# Designing a minibinder for a stable fly odorant binding protein

The target is an odorant binding protein from Stomoxys calcitrans.

Target sequence: MEKTIFILLIWAFLQVLGDKNDWYPANANEIQRGCKEQHPVPSETIDQVQRGEINDSLALRAYILCAAKGLNVFSPGKGFDADRLAYALNRIGANRQCQRSRVRECVEKHKNVQADDAKAFSVVKCILDLEHSKADEDGPANTWKNCE

Starting binder: MSEYMESVLEELEEQIEEYIKTHGTSGDKERLRKSAYRRLYANQVFAIFIDDDAFEEFEEAQERLEKLIDRFN

In silico complex, binder last:
């Protein structure tokens, strides 16, 4: 009886750890492709993104929201899960604690935006603007390595 | 490297070369570096939503950018 309970507790603990890592879809590229088909973004808008010009548009809002939901980082009516978004931004070993702080600040700042597409865009834009401000102070080469 | 990030890097390389050509030894290398990293970072953040493979290439892209900038001492 005690061994069975101990095994169940270990199993439950492993499931909790797995849940935090298993939420990111293995088919992210297929999800993104589907969102591109459902919410086409004009090529000029993509060109602006590539130049670092993040301009608000209904097409870009719809695309970001579609991808954010499909990647399991955004819940309708709730907004971004800050921990999941920070993890997604730093999957390759960037400082997760640093990104978590920046993401939480932006998620909190825009928590009262009513429309989900506007909220998702506002959070993404906030993260980008905050990173640019930190790069101006701390030097651009260290932005991802030296959080603050 | 993904087609998305390769396009970003190629355009950055062209802009860096044009900047150096225009400003020569009186150019502000640190301002150039800051501008280039802002664009690379913006594309990295959007890569989560656009192309998952591009996101995973950020450290490689950063290394290529630093090598390019270091050519212009």
């Amino acid at each position: 009886m005690e061994k069975t309970i101990f095994i169940l507790l270990i199993w439950a603990f492993l499931q909790v750890l797995g849940d935090k890592n298993d939420w990111y879809p293995a088919n992210a590229n297929e999800i993104q492709r589907g969102c591109k088909e459902q919410h086409p973004v004009p090529s000029e808008t993509i060109d602006q993104v590539q130049r670092g010009e993040i301009n608000d548009s209904l097409a870009l809002r719809a695309y970001i929201l579609c991808a954010a939901k499909g990647l399991n980082v955004f819940s309708p009516g709730k907004g971004f899960d800050a921990d999941r978004l920070a993890y997604a931004l730093n999957r390759i070993g960037a400082n997760r604690q640093c990104q978590r702080s920046r993401v939480r600040e932006c998620v909190e700042k825009h928590k009262n935006v009513q429309a989900d597409d506007a909220k998702a865009f506002s959070v993404v834009k906030c993260i980008l603007d905050l990173e640019h401000s930190k790069a101006d102070e701390d030097g651009p080469a260290n932005t991802w390595k030296n959080c603050e | 490297m993904s087609e998305y990030m390769e396009s970003v890097l190629e355009e950055l390389e062209e802009q860096i070369e044009e900047y150096i050509k225009t400003h020569g030894t009186s150019g502000d290398k640190e301002r150039l570096r800051k501008s280039a990293y802002r664009r690379l970072y913006a594309n990295q953040v959007f890569a989560i939503f656009i192309d998952d493979d591009a996101f995973e290439e950020f450290e490689e892209a950063q290394e290529r950018l630093e090598k390019l900038i270091d050519r212009f001492n």

All structures and binding effects here come from computer prediction, not laboratory tests.

## Where binder helices 2 and 3 meet

Suppose the starting binder, our first template, carries F49D. Would it be a poorer binder?

Prediction: Yes, far poorer. Binder F49, on helix 2, packs against target A67, A68 and V124, while its backbone hydrogen-bonds to Y63. With aspartate, no reliable pose emerges, probably because this greasy pocket cannot accommodate a charge.

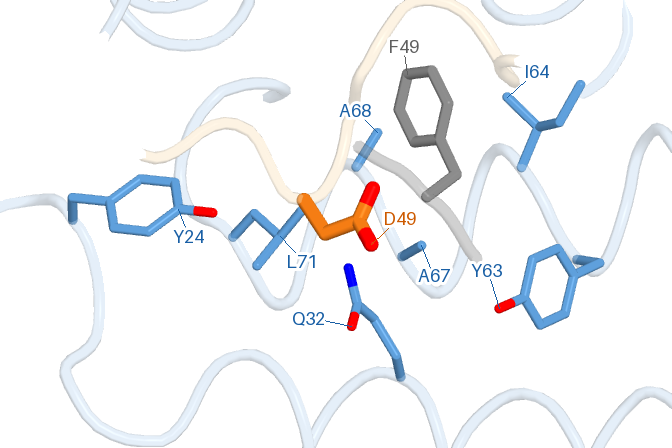
F49D overlaid on the template's pose near target Y63, A67 and A68, with the old side chain gray, the new one orange and target residues blue. Dashes in these pictures mark polar contacts in a single prediction; the text goes by what most predictions agree on, which may be fewer bonds.

Should the D52A design bind worse than the template?

Prediction: No, about the same, so the template stands. On helix 3, binder D52 hydrogen-bonds to target Y24 and forms a salt bridge with R91. Alanine loses both but keeps the backbone bonds to N29 and Q32, suggesting that the side chain is dispensable.

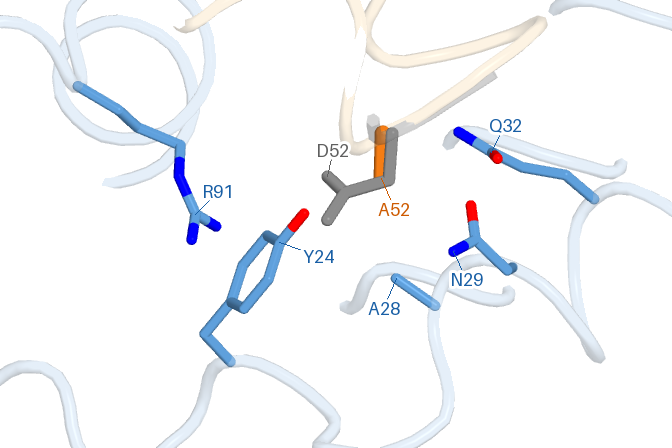
D52A with target Y24, N29, Q32 and R91.

## Helix 2 and its neighbors

What does Y41R do to the strength of the complex?

Prediction: It strengthens it, and this design becomes the template. The tyrosine rests on target E131 and W144; arginine instead hydrogen-bonds to N90 and lies against Q99. A long, flexible hydrogen-bond donor may suit this polar patch, even though binder R33 and Y37 lose touch with target P140.

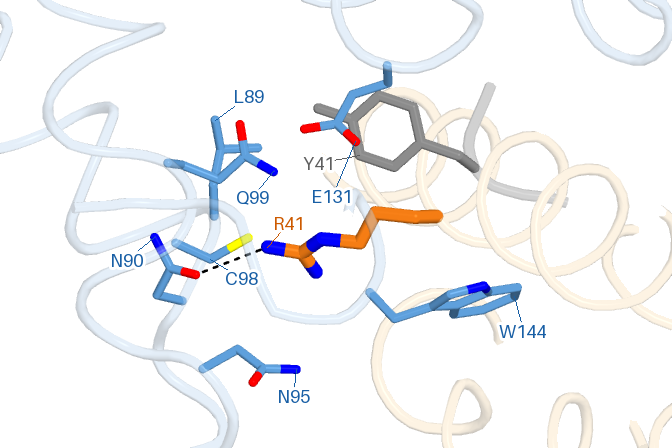
Y41R with target N90, Q99, E131 and W144.

If K34R and V45I are added, does the binder become poorer?

Prediction: No, better, and both edits carry forward. Binder residue 34 only grazes the target either way. Isoleucine at 45 keeps valine's contacts with target L89, L128 and E131 and also reaches I127. Fuller hydrophobic packing is a plausible cause, though neither edit is tried alone.

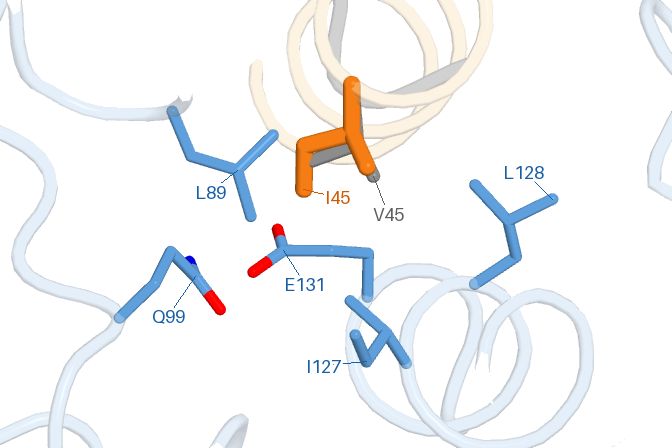
V45I with target L89, I127, L128 and E131.

Is a design with E11S, N43M, Q44T and E59K expected to fall below the template?

Prediction: Yes, far below. Serine at 11 no longer touches target R51, methionine at 43 loses the hydrogen bond to target Q50's backbone, and lysine at 59 loses one to N95's backbone. Threonine at 44 merely brushes target I92. The lost polar links may add up.

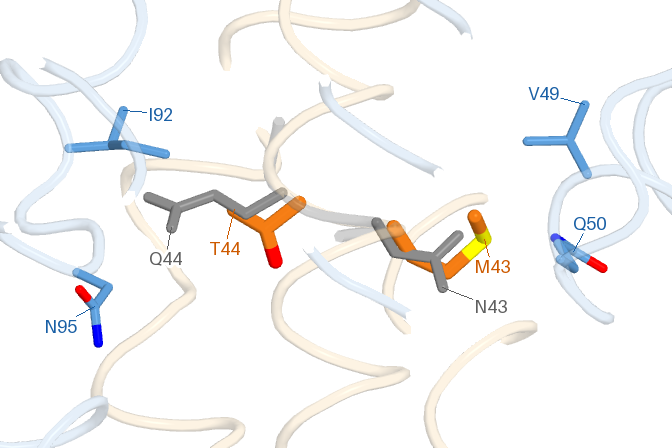
N43M and Q44T with target V49, Q50 and I92.

How do S7A and I50P affect the complex?

Prediction: They weaken it greatly, leaving no dependable pose. In the template, binder S7 hydrogen-bonds to target Q50, while binder I50 contacts target Y63 and bonds to K36 through its backbone. Alanine lacks the hydroxyl, and proline could distort the end of helix 2.

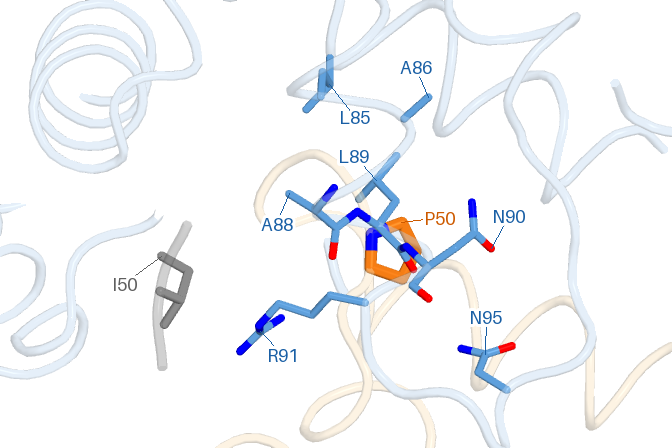
I50P overlaid on the template's pose, with target A88, L89 and R91.

Suppose R41F is present. Would binding suffer?

Prediction: Yes, severely, and the binder cannot be placed with confidence. In this template, binder R41 simply rests on target Q97, which hardly explains so large a drop. Unlike arginine or the original tyrosine, phenylalanine has no polar tip, which may matter in these surroundings.

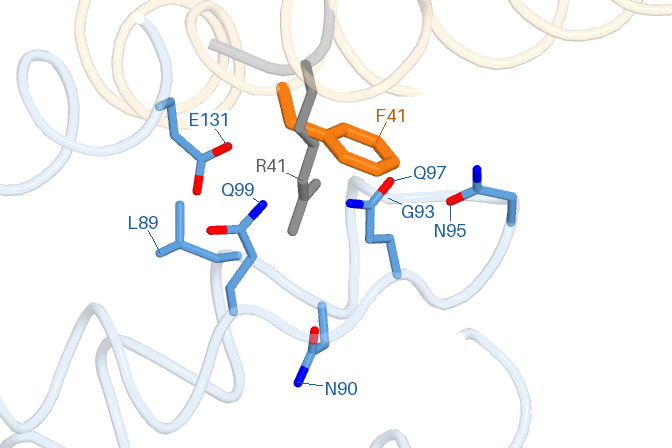
R41F with target N90, Q97, Q99 and E131.

Should the variant with R38V and I45V bind worse than the template?

Prediction: Yes, much worse. Binder residue 38 gives up target W144 for A135, and valine at 45 keeps its hydrophobic partners but loses target E131. Earlier templates manage with valine at 45, so suspicion leans toward shortening R38, without proof.

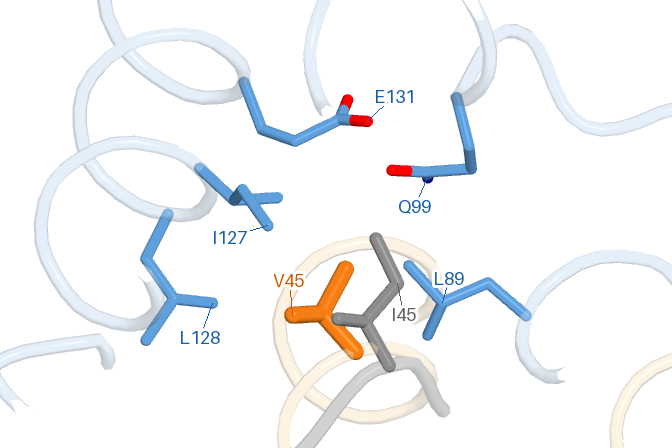
I45V with target L89, I127, L128 and E131.

What do S35F and I50Q do to the complex?

Prediction: They weaken it sharply, and its pose becomes uncertain. Binder S35 has no stable target contact, while I50 lies against target Y63. Glutamine may be too polar a partner for that ring, or the bulky phenylalanine may get in the way.

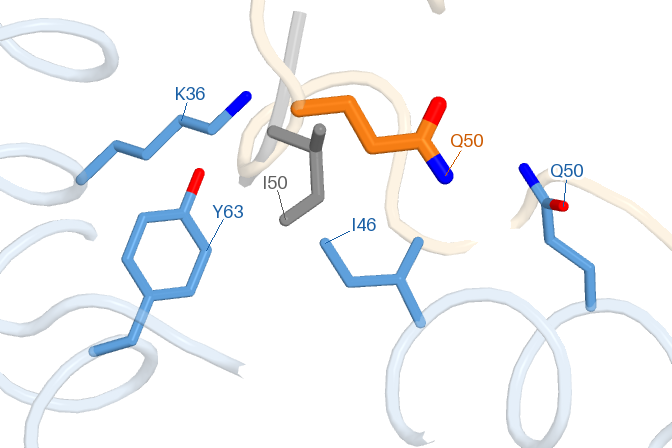
I50Q with target K36, I46 and Y63.

With V8A and I50Y, would the binder be a poorer one?

Prediction: No, a better one, and it becomes the template. Alanine at 8, on helix 1, touches target Q50 as valine does. Tyrosine at 50 keeps the backbone bond to target K36 and extends its packing from Y63 to K36 and I46. The broad ring probably covers this patch better, although the edits are not separated.

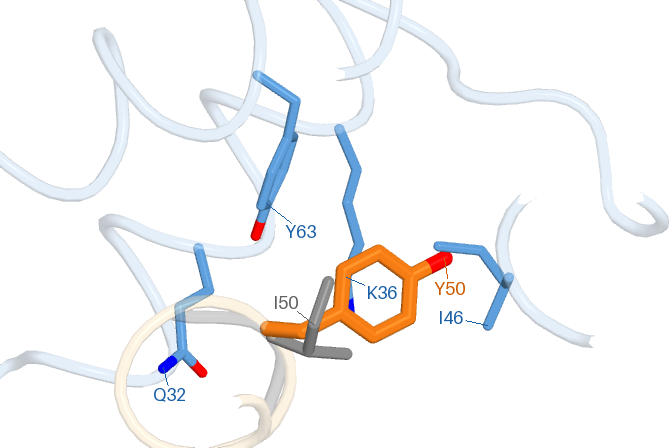
I50Y with target K36, I46 and Y63.

Should a design combining R34E, R38E, R41A and F46H bind worse than the template?

Prediction: Yes, far worse, with no trustworthy pose. The template's three arginines meet an acidic stretch of the target: R34 bonds to E137's backbone, R38 pairs with D136, and R41 touches E131. Glutamates would likely be repelled there. Histidine also makes a more polar substitute for binder F46, which nestles among target I46, V49, L60, I64 and L128.

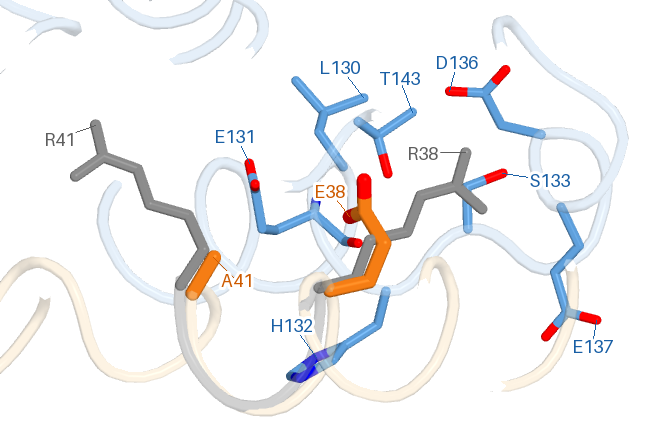
R38E and R41A overlaid on the template's pose, with target E131, D136 and E137.

## The flanking helices and the face of helix 2

What does Q62E do to the strength of the complex?

Prediction: Nothing notable, and the template stays. Neither glutamine nor glutamate at this helix 3 position holds a steady contact with the target, so the added charge apparently has little to act on.

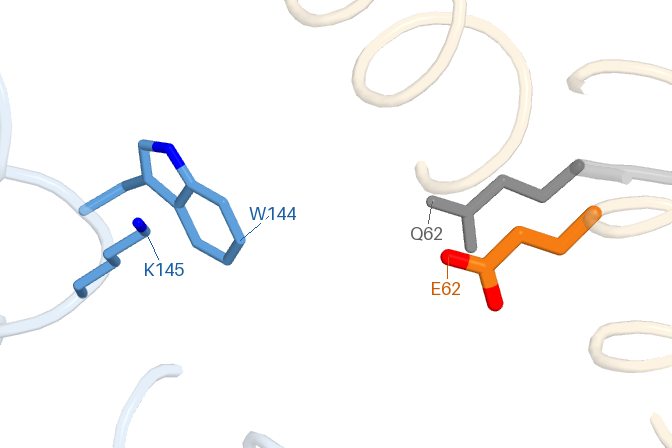
Q62E with target W144 and K145.

Suppose S7G, R31K, S35K and Q62K arrive together. Is the binder poorer?

Prediction: No, it is better, and all four join the template. Glycine at 7 gives up a hydrogen bond to target Q50, and lysine at 31 a salt bridge with D138. Lysine at 35 meets target A135, while lysine at 62 skims W144. Elsewhere, binder R38 gains a salt bridge with target E131, and binder E11 settles against Q50. This mixed exchange does not clearly explain the gain.

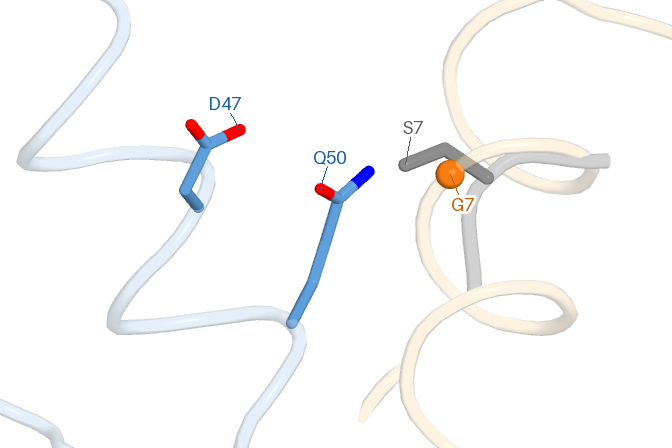
S7G with target D47 and Q50.

Is the design with Q15S, R34K, N43S and F58V expected to trail the template?

Prediction: Yes, by a wide margin. Binder residues 15, 34 and 58 lose their respective contacts with target R51, A141 and W144. Serine at 43 no longer bonds to target Q50's backbone, and the salt bridges from binder E11 and R38 disappear. Shorter side chains seem to loosen the interface in several places at once.

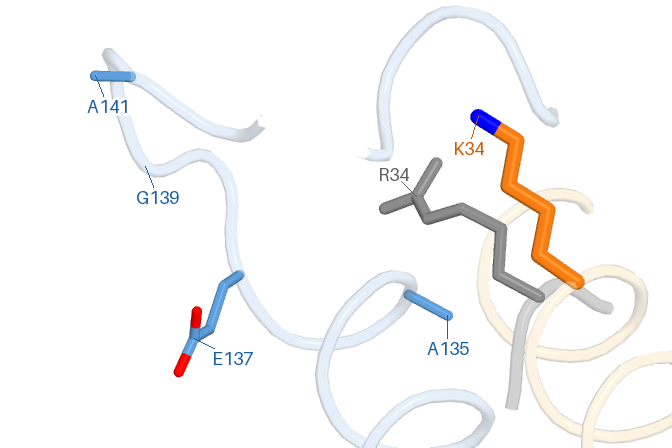
R34K with target A135, E137, G139 and A141.

How do Y4F, D52P, D53E and F55L change the complex?

Prediction: They weaken it, and are not kept. Phenylalanine at 4 preserves tyrosine's contacts. Proline at 52 loses the backbone bonds to target N29 and Q32, glutamate at 53 loses a hydrogen bond to N29, and leucine at 55 moves from target L89 and R91 to I92. The start of helix 3 is the likely source of the loss.

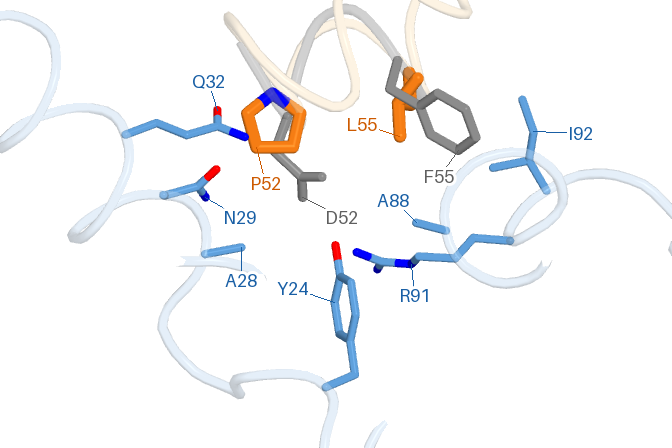
D52P and F55L with target N29, Q32, R91 and I92.

If the binder carries G7A, R41Y, Y50F and E56L, does it become poorer?

Prediction: Yes, much poorer, with no convincing pose. In the template, binder R41 hydrogen-bonds to target N90 and the backbone of L89, and binder E56 pairs with target R91. Replacing them may cost these links. Binder G7 only grazes target Q50, and phenylalanine at 50 retains a ring, but neither edit can be cleared.

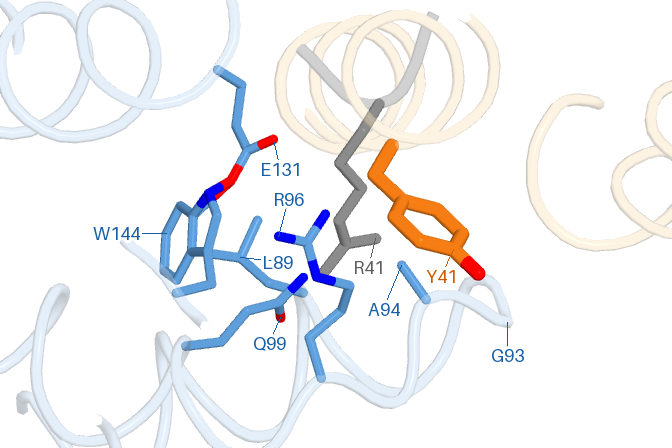
R41Y with target L89, Q99, E131 and W144.

Should the variant with A8P, R38Y, N43R and F46L bind worse than the template?

Prediction: Yes, far worse. Tyrosine at 38 loses the salt bridge with target E131 and packing on T143 and W144. Leucine at 46 slips away from target I46, L60 and I64, and arginine at 43 bonds to R51's backbone instead of Q50's. Proline at 8 still touches target Q50 but may bend helix 1. Any of these could contribute.

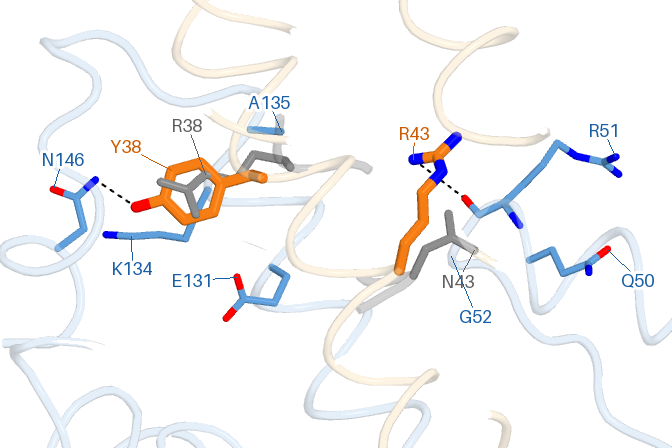
R38Y and N43R with target Q50, R51, E131 and K134.

What do Y37F and D52V do to the strength of the complex?

Prediction: Nothing notable, so the template is unchanged. Either ring at binder position 37 rests on target W144. Valine at 52 loses the links to target Y24 and R91 but packs against A28 and N29 and keeps a backbone bond to Q32. Again, the aspartate looks optional.

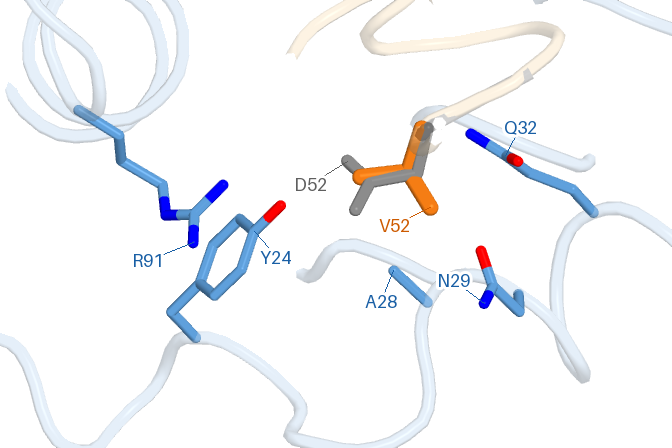
D52V with target Y24, A28, N29, Q32 and R91.

## What the target wants from a binder

The best design carries S7G, V8A, R31K, K34R, S35K, Y41R, V45I, I50Y and Q62K. It is predicted to bind far better than the starting binder, with a confidently modelled interface.

Final binder: MSEYMEGALEELEEQIEEYIKTHGTSGDKEKLRRKAYRRLRANQIFAIFYDDDAFEEFEEAKERLEKLIDRFN

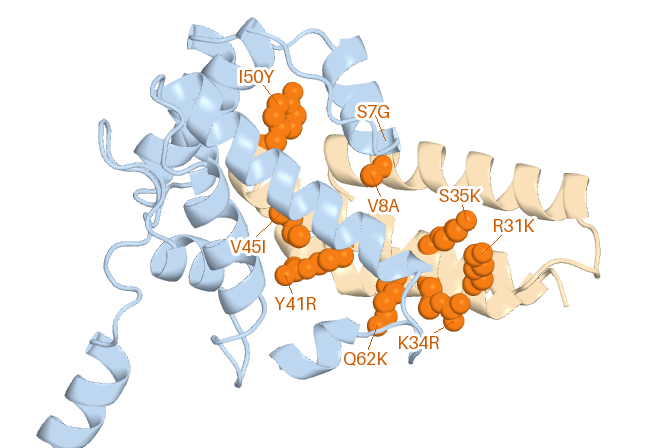
The final complex, with the target pale blue, the binder pale orange and side chains that differ from the start as orange spheres.

The predictions favor a hydrophobic core on binder helix 2. Isoleucine at 45 meets target L89, I127 and L128; phenylalanines at 46 and 49 sit against target L60 and I64, and A67, A68 and V124, respectively; and tyrosine at 50 covers target K36, I46 and Y63.

Around that core, they favor arginines at binder 38 and 41, near target E131 and N90, asparagine at 43 for target Q50's backbone, and phenylalanines at 55 and 58 against target L89 and W144. Only positions 41 and 49 among these are tested singly, so the other preferences are less certain. Binder positions 37, 52 and 62 tolerate some variety.

The predictions argue against aspartate at binder 49 and phenylalanine at 41 and, more tentatively, against acidic residues at 34 and 38, smaller or more polar side chains at 46, and proline at 8, 50 or 52.